Client: The target is bacterial 6-carboxy-5,6,7,8-tetrahydropterin synthase.

Target sequence: MNGRPQFRVTVEKDDLVFASAHFITLDGHRCEGLHGHNYRVRAAVEGDVTDTAWFVFDFIELKRIMSRLCGEIDHLVLLPTGSPRIRVAEEGDRVTVAVDGASRYVFPRRDCALLPLPNTTAEMLARLLAGRLKAALDAAGASHVTAIEMEVEENFGQSASCRLAWR

Starting binder: GPAVFASARDDNYTVIANAFDGEAHAIVFDNRDKVKVINVEVEDVEDGDEFEPSFDPDDDGVSFIFRQFRDGEEIFESRFRYRRR

The predicted pose of the binder on its target:
Amino acid sequence: MNGRPQFRVTVEKDDLVFASAHFITLDGHRCEGLHGHNYRVRAAVEGDVTDTAWFVFDFIELKRIMSRLCGEIDHLVLLPTGSPRIRVAEEGDRVTVAVDGASRYVFPRRDCALLPLPNTTAEMLARLLAGRLKAALDAAGASHVTAIEMEVEENFGQSASCRLAWR
Amino acid sequence: GPAVFASARDDNYTVIANAFDGEAHAIVFDNRDKVKVINVEVEDVEDGDEFEPSFDPDDDGVSFIFRQFRDGEEIFESRFRYRRR
């Protein structure tokens, strides 16, 4: 242990939000009805400061990345493609949805986000966004970053976080 | 069972209507980053039925009208109002 300080920068703004419709599967063979949330997102980036600017990552660039990531799933129906119980199928300009073998919804393809998740819980959305943030940071050459934390808040002040650490 | 969907959008709203197997829902996306899902009443849905969603905005919200057509004739009309609060 060298006792080096570690730094954490956080972005949280009223416009780091996305409004989406979904449903989730629940224990005991239960399944929610379709509903929507106005999600809020908070992102933290941890690491050393650069030798050139002495910050972990530029706040303006981090906010821009996070706004883009929220925008990619904003105003869409969120559907999990890795679910053991929900079958999502693309058929031309539509998406069909079945739960436990029974057809349930049909949506226009352009209005869906097909996400590689087993369920669209707040935890899994936090994991998705954390993974996408990490990819964006890697593409930006952010070599001093060692961890991130993504928090996704649903209505009613309920939230879930996903922390990714490397090195 | 039969399934239908329709969508309509303008600068302020996107509405996605879905009717399947006797149930109908409307998803309203508001350009102020809000979403609401509305259960909508429809007549017994048959193959070939068509739905026409329409918007009727006013000072504090928007009314949604779902017209259900069968063989070219309107057989049912359902209305819901979304209020911005």

Consultant: All structures and changes in binding here come from prediction, not measurement.

Client: What does the first step, p.Phe80Val, do to the binder?

Consultant: Computed binding goes down, so the starting design remains the parent. Binder Phe80, on strand 7, has no steady target contact, so contacts don't explain this. The ring may support the binder's own fold.

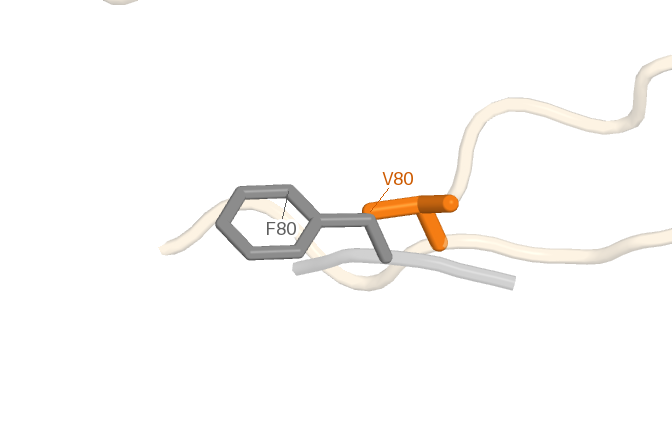
The p.Phe80Val site, with no target residue near enough to draw; close-ups show old side chains gray, new ones orange and target residues blue. Here and below, any dashes link polar atoms that lie close in one sampled model; the discussion ignores those that don't recur across predictions.

Client: And p.Phe5Trp?

Consultant: A predicted loss. On strand 1, binder Phe5 rests against target Arg94, Val106 and Pro108. The variant has no reliable placement; perhaps the double ring is too bulky there.

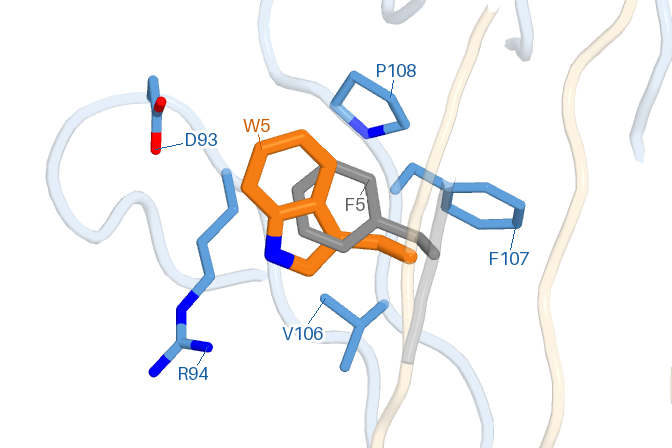
The p.Phe5Trp site with target Asp93, Arg94, Val106, Phe107 and Pro108.

Client: What about p.Phe29Leu/p.Asp33Asn?

Consultant: Computed binding falls. Binder Phe29, on strand 3, covers target Ala19, Ser20, His75 and Leu76, while binder Asp33, on strand 4, touches target Val17 near the like-charged Asp74. The new contacts are uncertain, but losing the ring may outweigh any relief from repulsion.

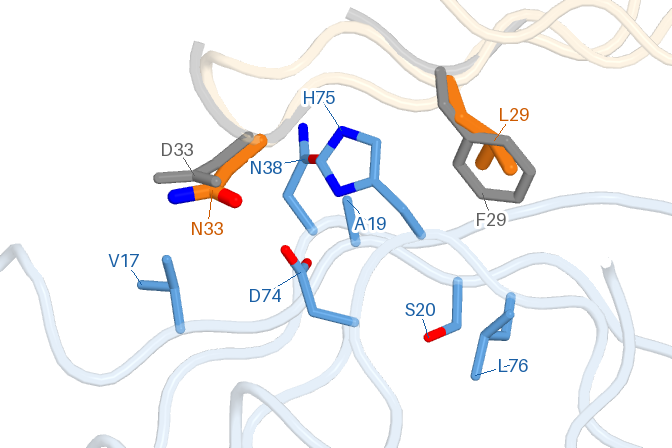
The p.Phe29Leu/p.Asp33Asn sites with target Val17, Ala19, Ser20, Asp74, His75 and Leu76.

Client: How does p.Ile16His/p.Ile27Ser fare?

Consultant: It brings a large predicted loss. Binder Ile16, on strand 2, meets target Pro108 and Asp111; binder Ile27, on strand 3, meets target Ala21 and Leu34. The variant's position is unclear. More polar side chains probably suit these largely nonpolar neighbours poorly, though either edit could be responsible.

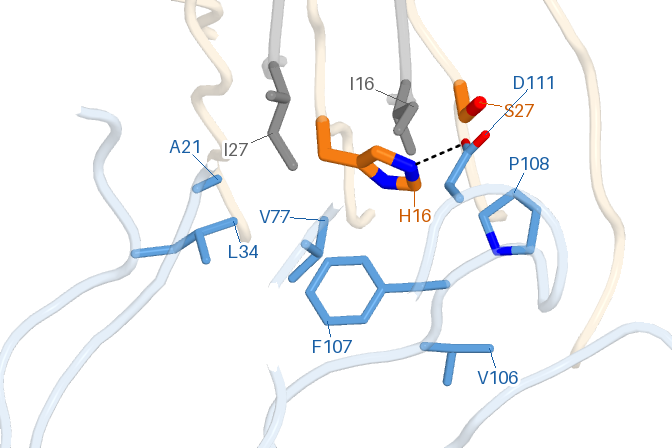
The p.Ile16His/p.Ile27Ser sites with target Ala21, Leu34, Pro108 and Asp111.

Client: And p.Phe29Lys?

Consultant: Computed binding drops sharply, with no dependable bound arrangement. The likely cost is putting a flexible, charged chain where a ring covers target Ala19 and Leu76.

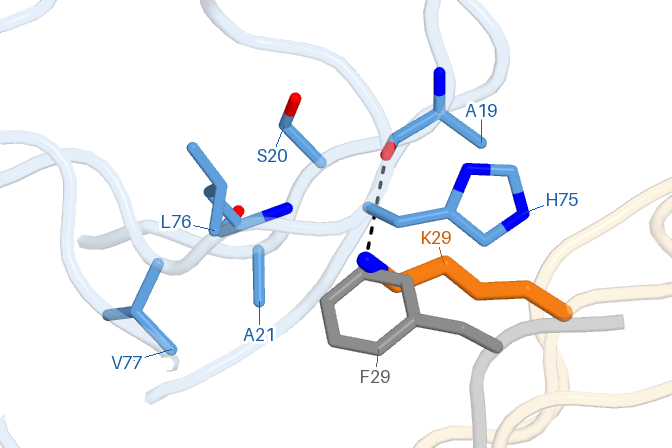
The p.Phe29Lys site with target Ala19, Ser20, His75 and Leu76.

Client: What happens with p.Asp33Pro?

Consultant: Computed binding goes down. The negative charge near target Asp74 disappears, but proline restricts the backbone and lacks an amide hydrogen, which may distort the strand. Its contacts are unresolved.

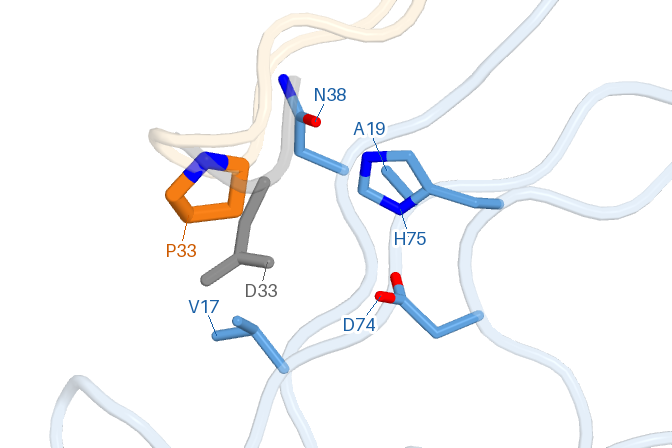
The p.Asp33Pro site with target Val17, Asp74 and His75.

Client: And p.Ile16Val?

Consultant: This step gives a predicted loss and no trustworthy placement. One carbon shorter, valine may fill the space beside target Pro108 and Asp111 less well.

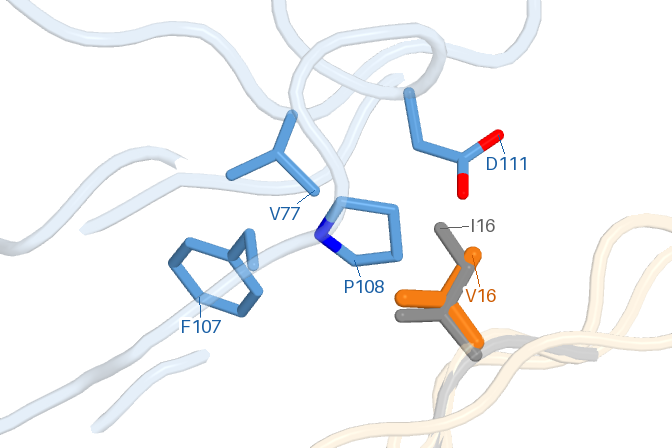
The p.Ile16Val site with target Val77, Phe107, Pro108 and Asp111.

Client: What about p.Phe5Tyr/p.Asp33Lys?

Consultant: Computed binding goes up, and this becomes the parent. Binder Tyr5 keeps the old ring's contacts, adds target Phe107 and, now bearing a hydroxyl, hydrogen bonds to target Asp93. Binder Lys33 still touches target Val17 and replaces repulsion from target Asp74 with a salt bridge. Elsewhere, binder Thr14 gains a hydrogen bond to target His75. Both edits plausibly help, but this step cannot separate them.

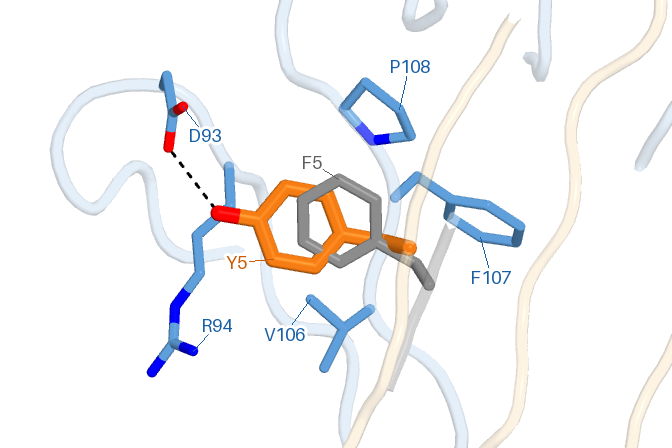
The p.Phe5Tyr site with target Asp93, Arg94, Val106, Phe107 and Pro108.

Client: How does p.Asn18Thr/p.Val35Gly compare?

Consultant: It is a predicted loss. On strand 2, binder Asn18 hydrogen bonds to the backbone of target Val106; threonine instead just leans on target Tyr105. On strand 4, binder Val35 lies against target Ala19, Gly36 and His37, with a backbone hydrogen bond to Asn38; glycine only grazes that patch. The binder shifts, and its Tyr5 loses the bond to target Asp93, suggesting that local losses can spread.

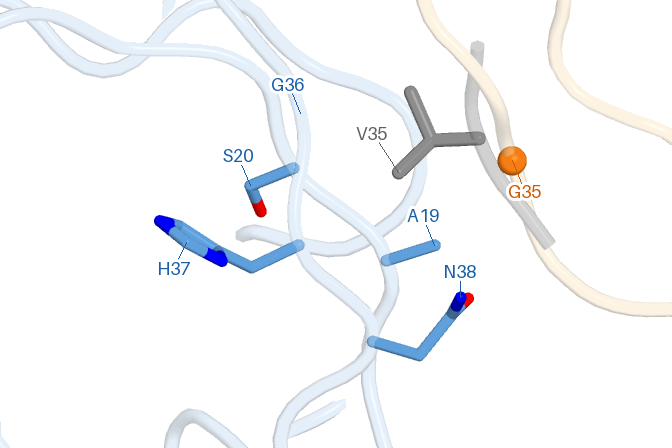
The p.Val35Gly site with target Ala19, Gly36, His37 and Asn38.

Client: And p.Ile27Tyr/p.Lys33Trp?

Consultant: Computed binding falls steeply, leaving the new contacts unknown. Tryptophan cannot keep the salt bridge to target Asp74, and tyrosine may crowd target Ala21 and Leu34.

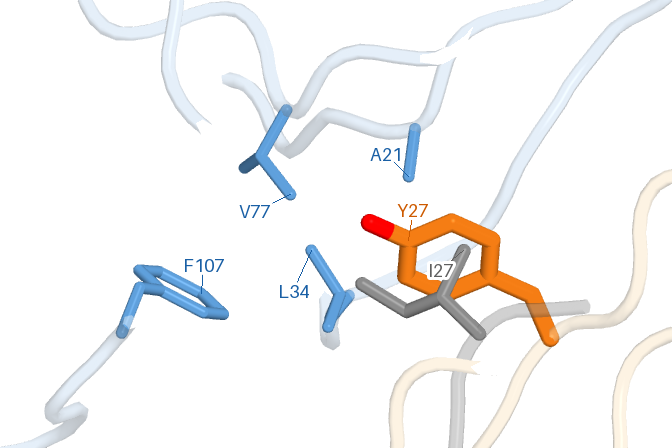
The p.Ile27Tyr site with target Ala21, Leu34, Val77 and Phe107.

Client: What does p.Tyr5Arg/p.Phe29Ile give?

Consultant: A large predicted loss, without a credible bound structure. Two well-connected rings go at once. Arginine may be repelled by target Arg94, and isoleucine may cover target His75 and Leu76 less well.

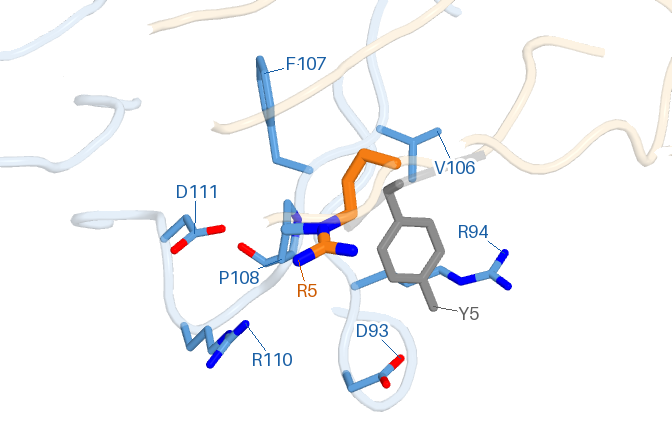
The p.Tyr5Arg site with target Asp93, Arg94, Val106 and Pro108.

Client: And p.Ile16Arg/p.Ile27Trp?

Consultant: Computed binding goes far down. Binder Ile16 touches target Asp111, so arginine could in principle form a salt bridge, but no reliable arrangement emerges. Either replacement may be too large for an isoleucine's space.

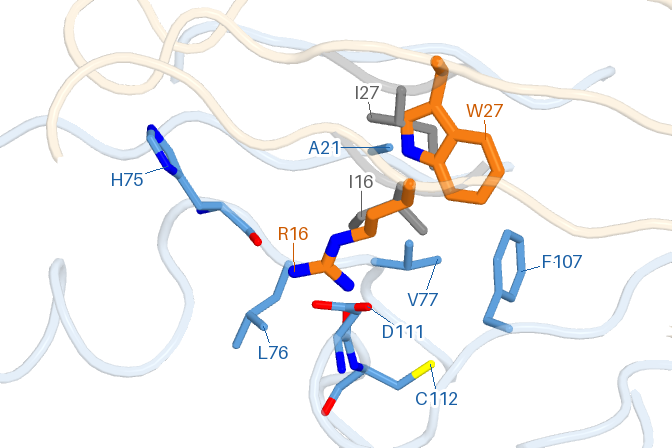
The p.Ile16Arg/p.Ile27Trp variant laid onto the parent's pose, with target Ala21, His75, Val77, Phe107 and Asp111.

Client: What about p.Ile16Tyr/p.Phe20Trp?

Consultant: The predicted loss is large. Binder Phe20, on strand 2, lies along target Ser103, Arg104 and Val106. Extra bulk there or beside target Asp111 may hold the surfaces apart, though the variant's contacts are uncertain.

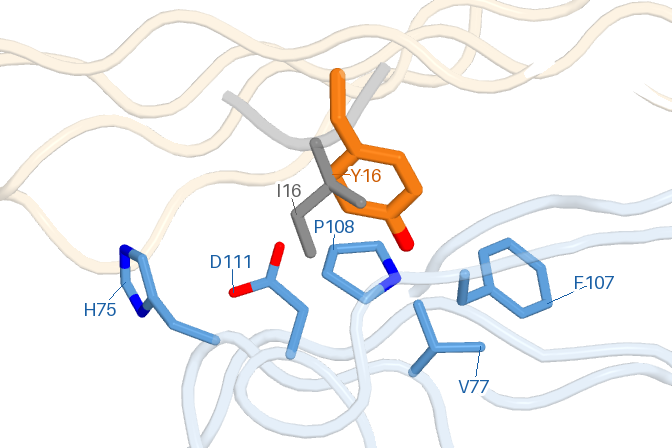
The p.Ile16Tyr site with target His75, Val77, Phe107, Pro108 and Asp111.

Client: And p.Tyr5His/p.Asn18Ile?

Consultant: Computed binding declines. Histidine keeps tyrosine's packing partners but not its hydrogen bond to target Asp93. Isoleucine touches target Tyr105 and Phe107 but loses the bond to target Val106. Packing alone apparently doesn't make up for the missing bonds.

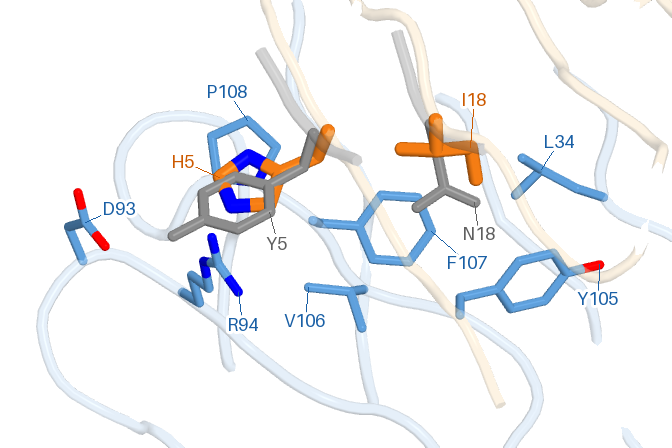
The p.Tyr5His/p.Asn18Ile sites with target Asp93, Arg94, Tyr105, Val106 and Phe107.

Client: How about p.Tyr5Ala/p.Ile16Arg?

Consultant: A large predicted loss follows, with no convincing placement. Alanine lacks both the hydroxyl for target Asp93 and the ring that covers target Val106 and Pro108. Arginine may also fit poorly beside target Asp111.

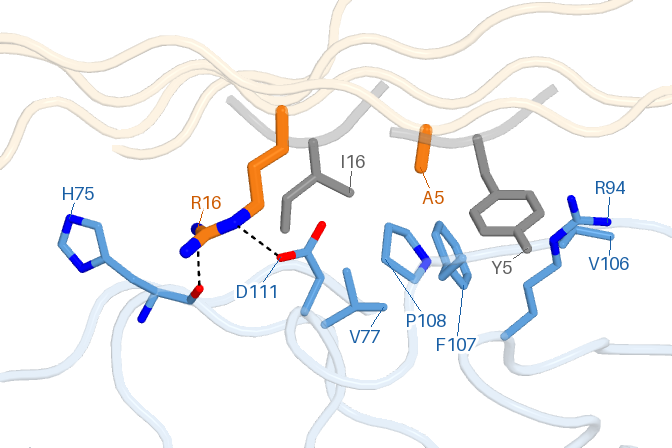
The p.Tyr5Ala/p.Ile16Arg sites with target Arg94, Val106, Pro108 and Asp111.

Client: And p.Lys33Asp/p.Phe80Val?

Consultant: Computed binding goes down. The salt bridge to target Asp74 reverts to a like-charge pairing, and binder Thr14 loses its bond to target His75. Binder position 80 still has no steady contact. Charge is a plausible cause, but p.Phe80Val gives a predicted loss by itself in the first step.

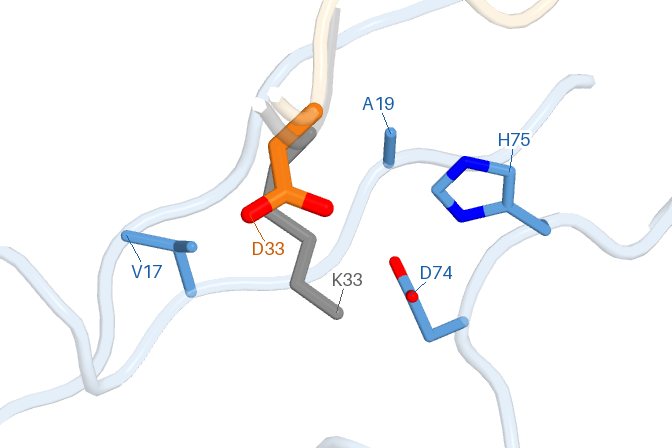
The p.Lys33Asp site with target Val17, Ala19, Asp74 and His75.

Client: What does p.Phe20Val do?

Consultant: It gives a predicted gain and joins the parent. Valine keeps the contacts with target Ser103, Arg104 and Val106 and adds Tyr105, although binder Thr14 and Asp30 lose hydrogen bonds to target His75. A compact, branched side chain suits a strand and may sit more snugly against this target strand.

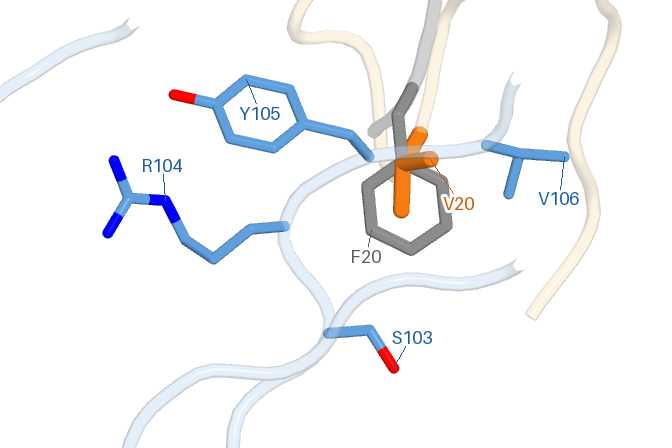
The p.Phe20Val site with target Ser103, Arg104, Tyr105 and Val106.

Client: And p.His25Gln/p.Phe51Leu?

Consultant: Computed binding rises, and both edits are kept. On strand 3, binder His25 only brushes target Tyr105, whereas glutamine settles against it. Binder position 51, on strand 5, has no steady contact before or after. Glutamine offers the visible explanation, but its contribution isn't isolated.

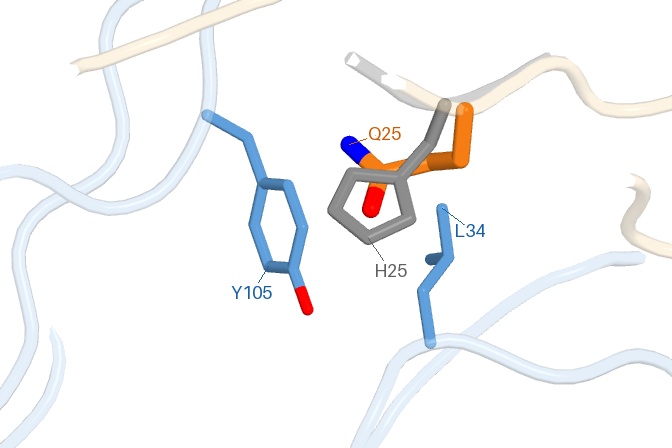
The p.His25Gln site with target Leu34 and Tyr105.

Client: Which design is best overall?

Consultant: The one carrying p.Phe5Tyr/p.Phe20Val/p.His25Gln/p.Asp33Lys/p.Phe51Leu, with a large predicted gain over the start and a confidently modelled interface.

Its sequence: GPAVYASARDDNYTVIANAVDGEAQAIVFDNRKKVKVINVEVEDVEDGDELEPSFDPDDDGVSFIFRQFRDGEEIFESRFRYRRR

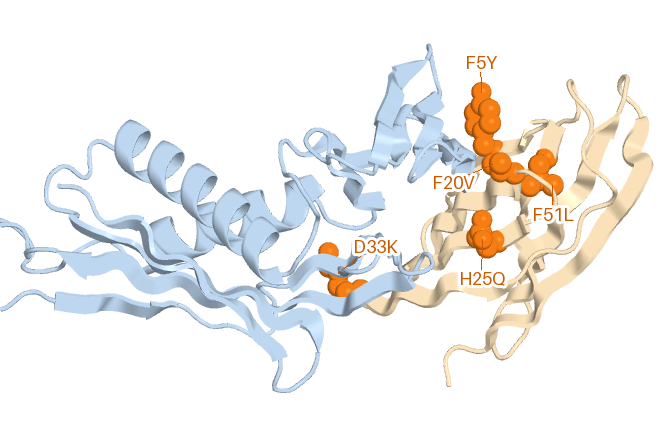
The whole final complex, target pale blue and binder pale orange, with side chains that differ from the start as orange spheres.

Client: So what does this target want from a binder?

Consultant: The predictions favor a closely fitted nonpolar face: binder Phe29 over target Ala19 and Leu76, Ile27 against target Ala21 and Leu34, Ile16 beside target Asp111, and Val35 along target Gly36 and His37.

Around it, they favor tyrosine at binder position 5, combining ring packing with a hydrogen bond to target Asp93, and a positive charge at 33 facing target Asp74. Near target Tyr105, they favor binder Asn18, compact Val20 and possibly Gln25.

They disfavor a positive charge at binder position 29, tryptophan at 5, proline at 33, and valine at 16 or even at 80, away from the interface. Bulky or polar replacements at 16 and 27, and glycine at 35, also look best avoided, though that evidence comes only from paired edits.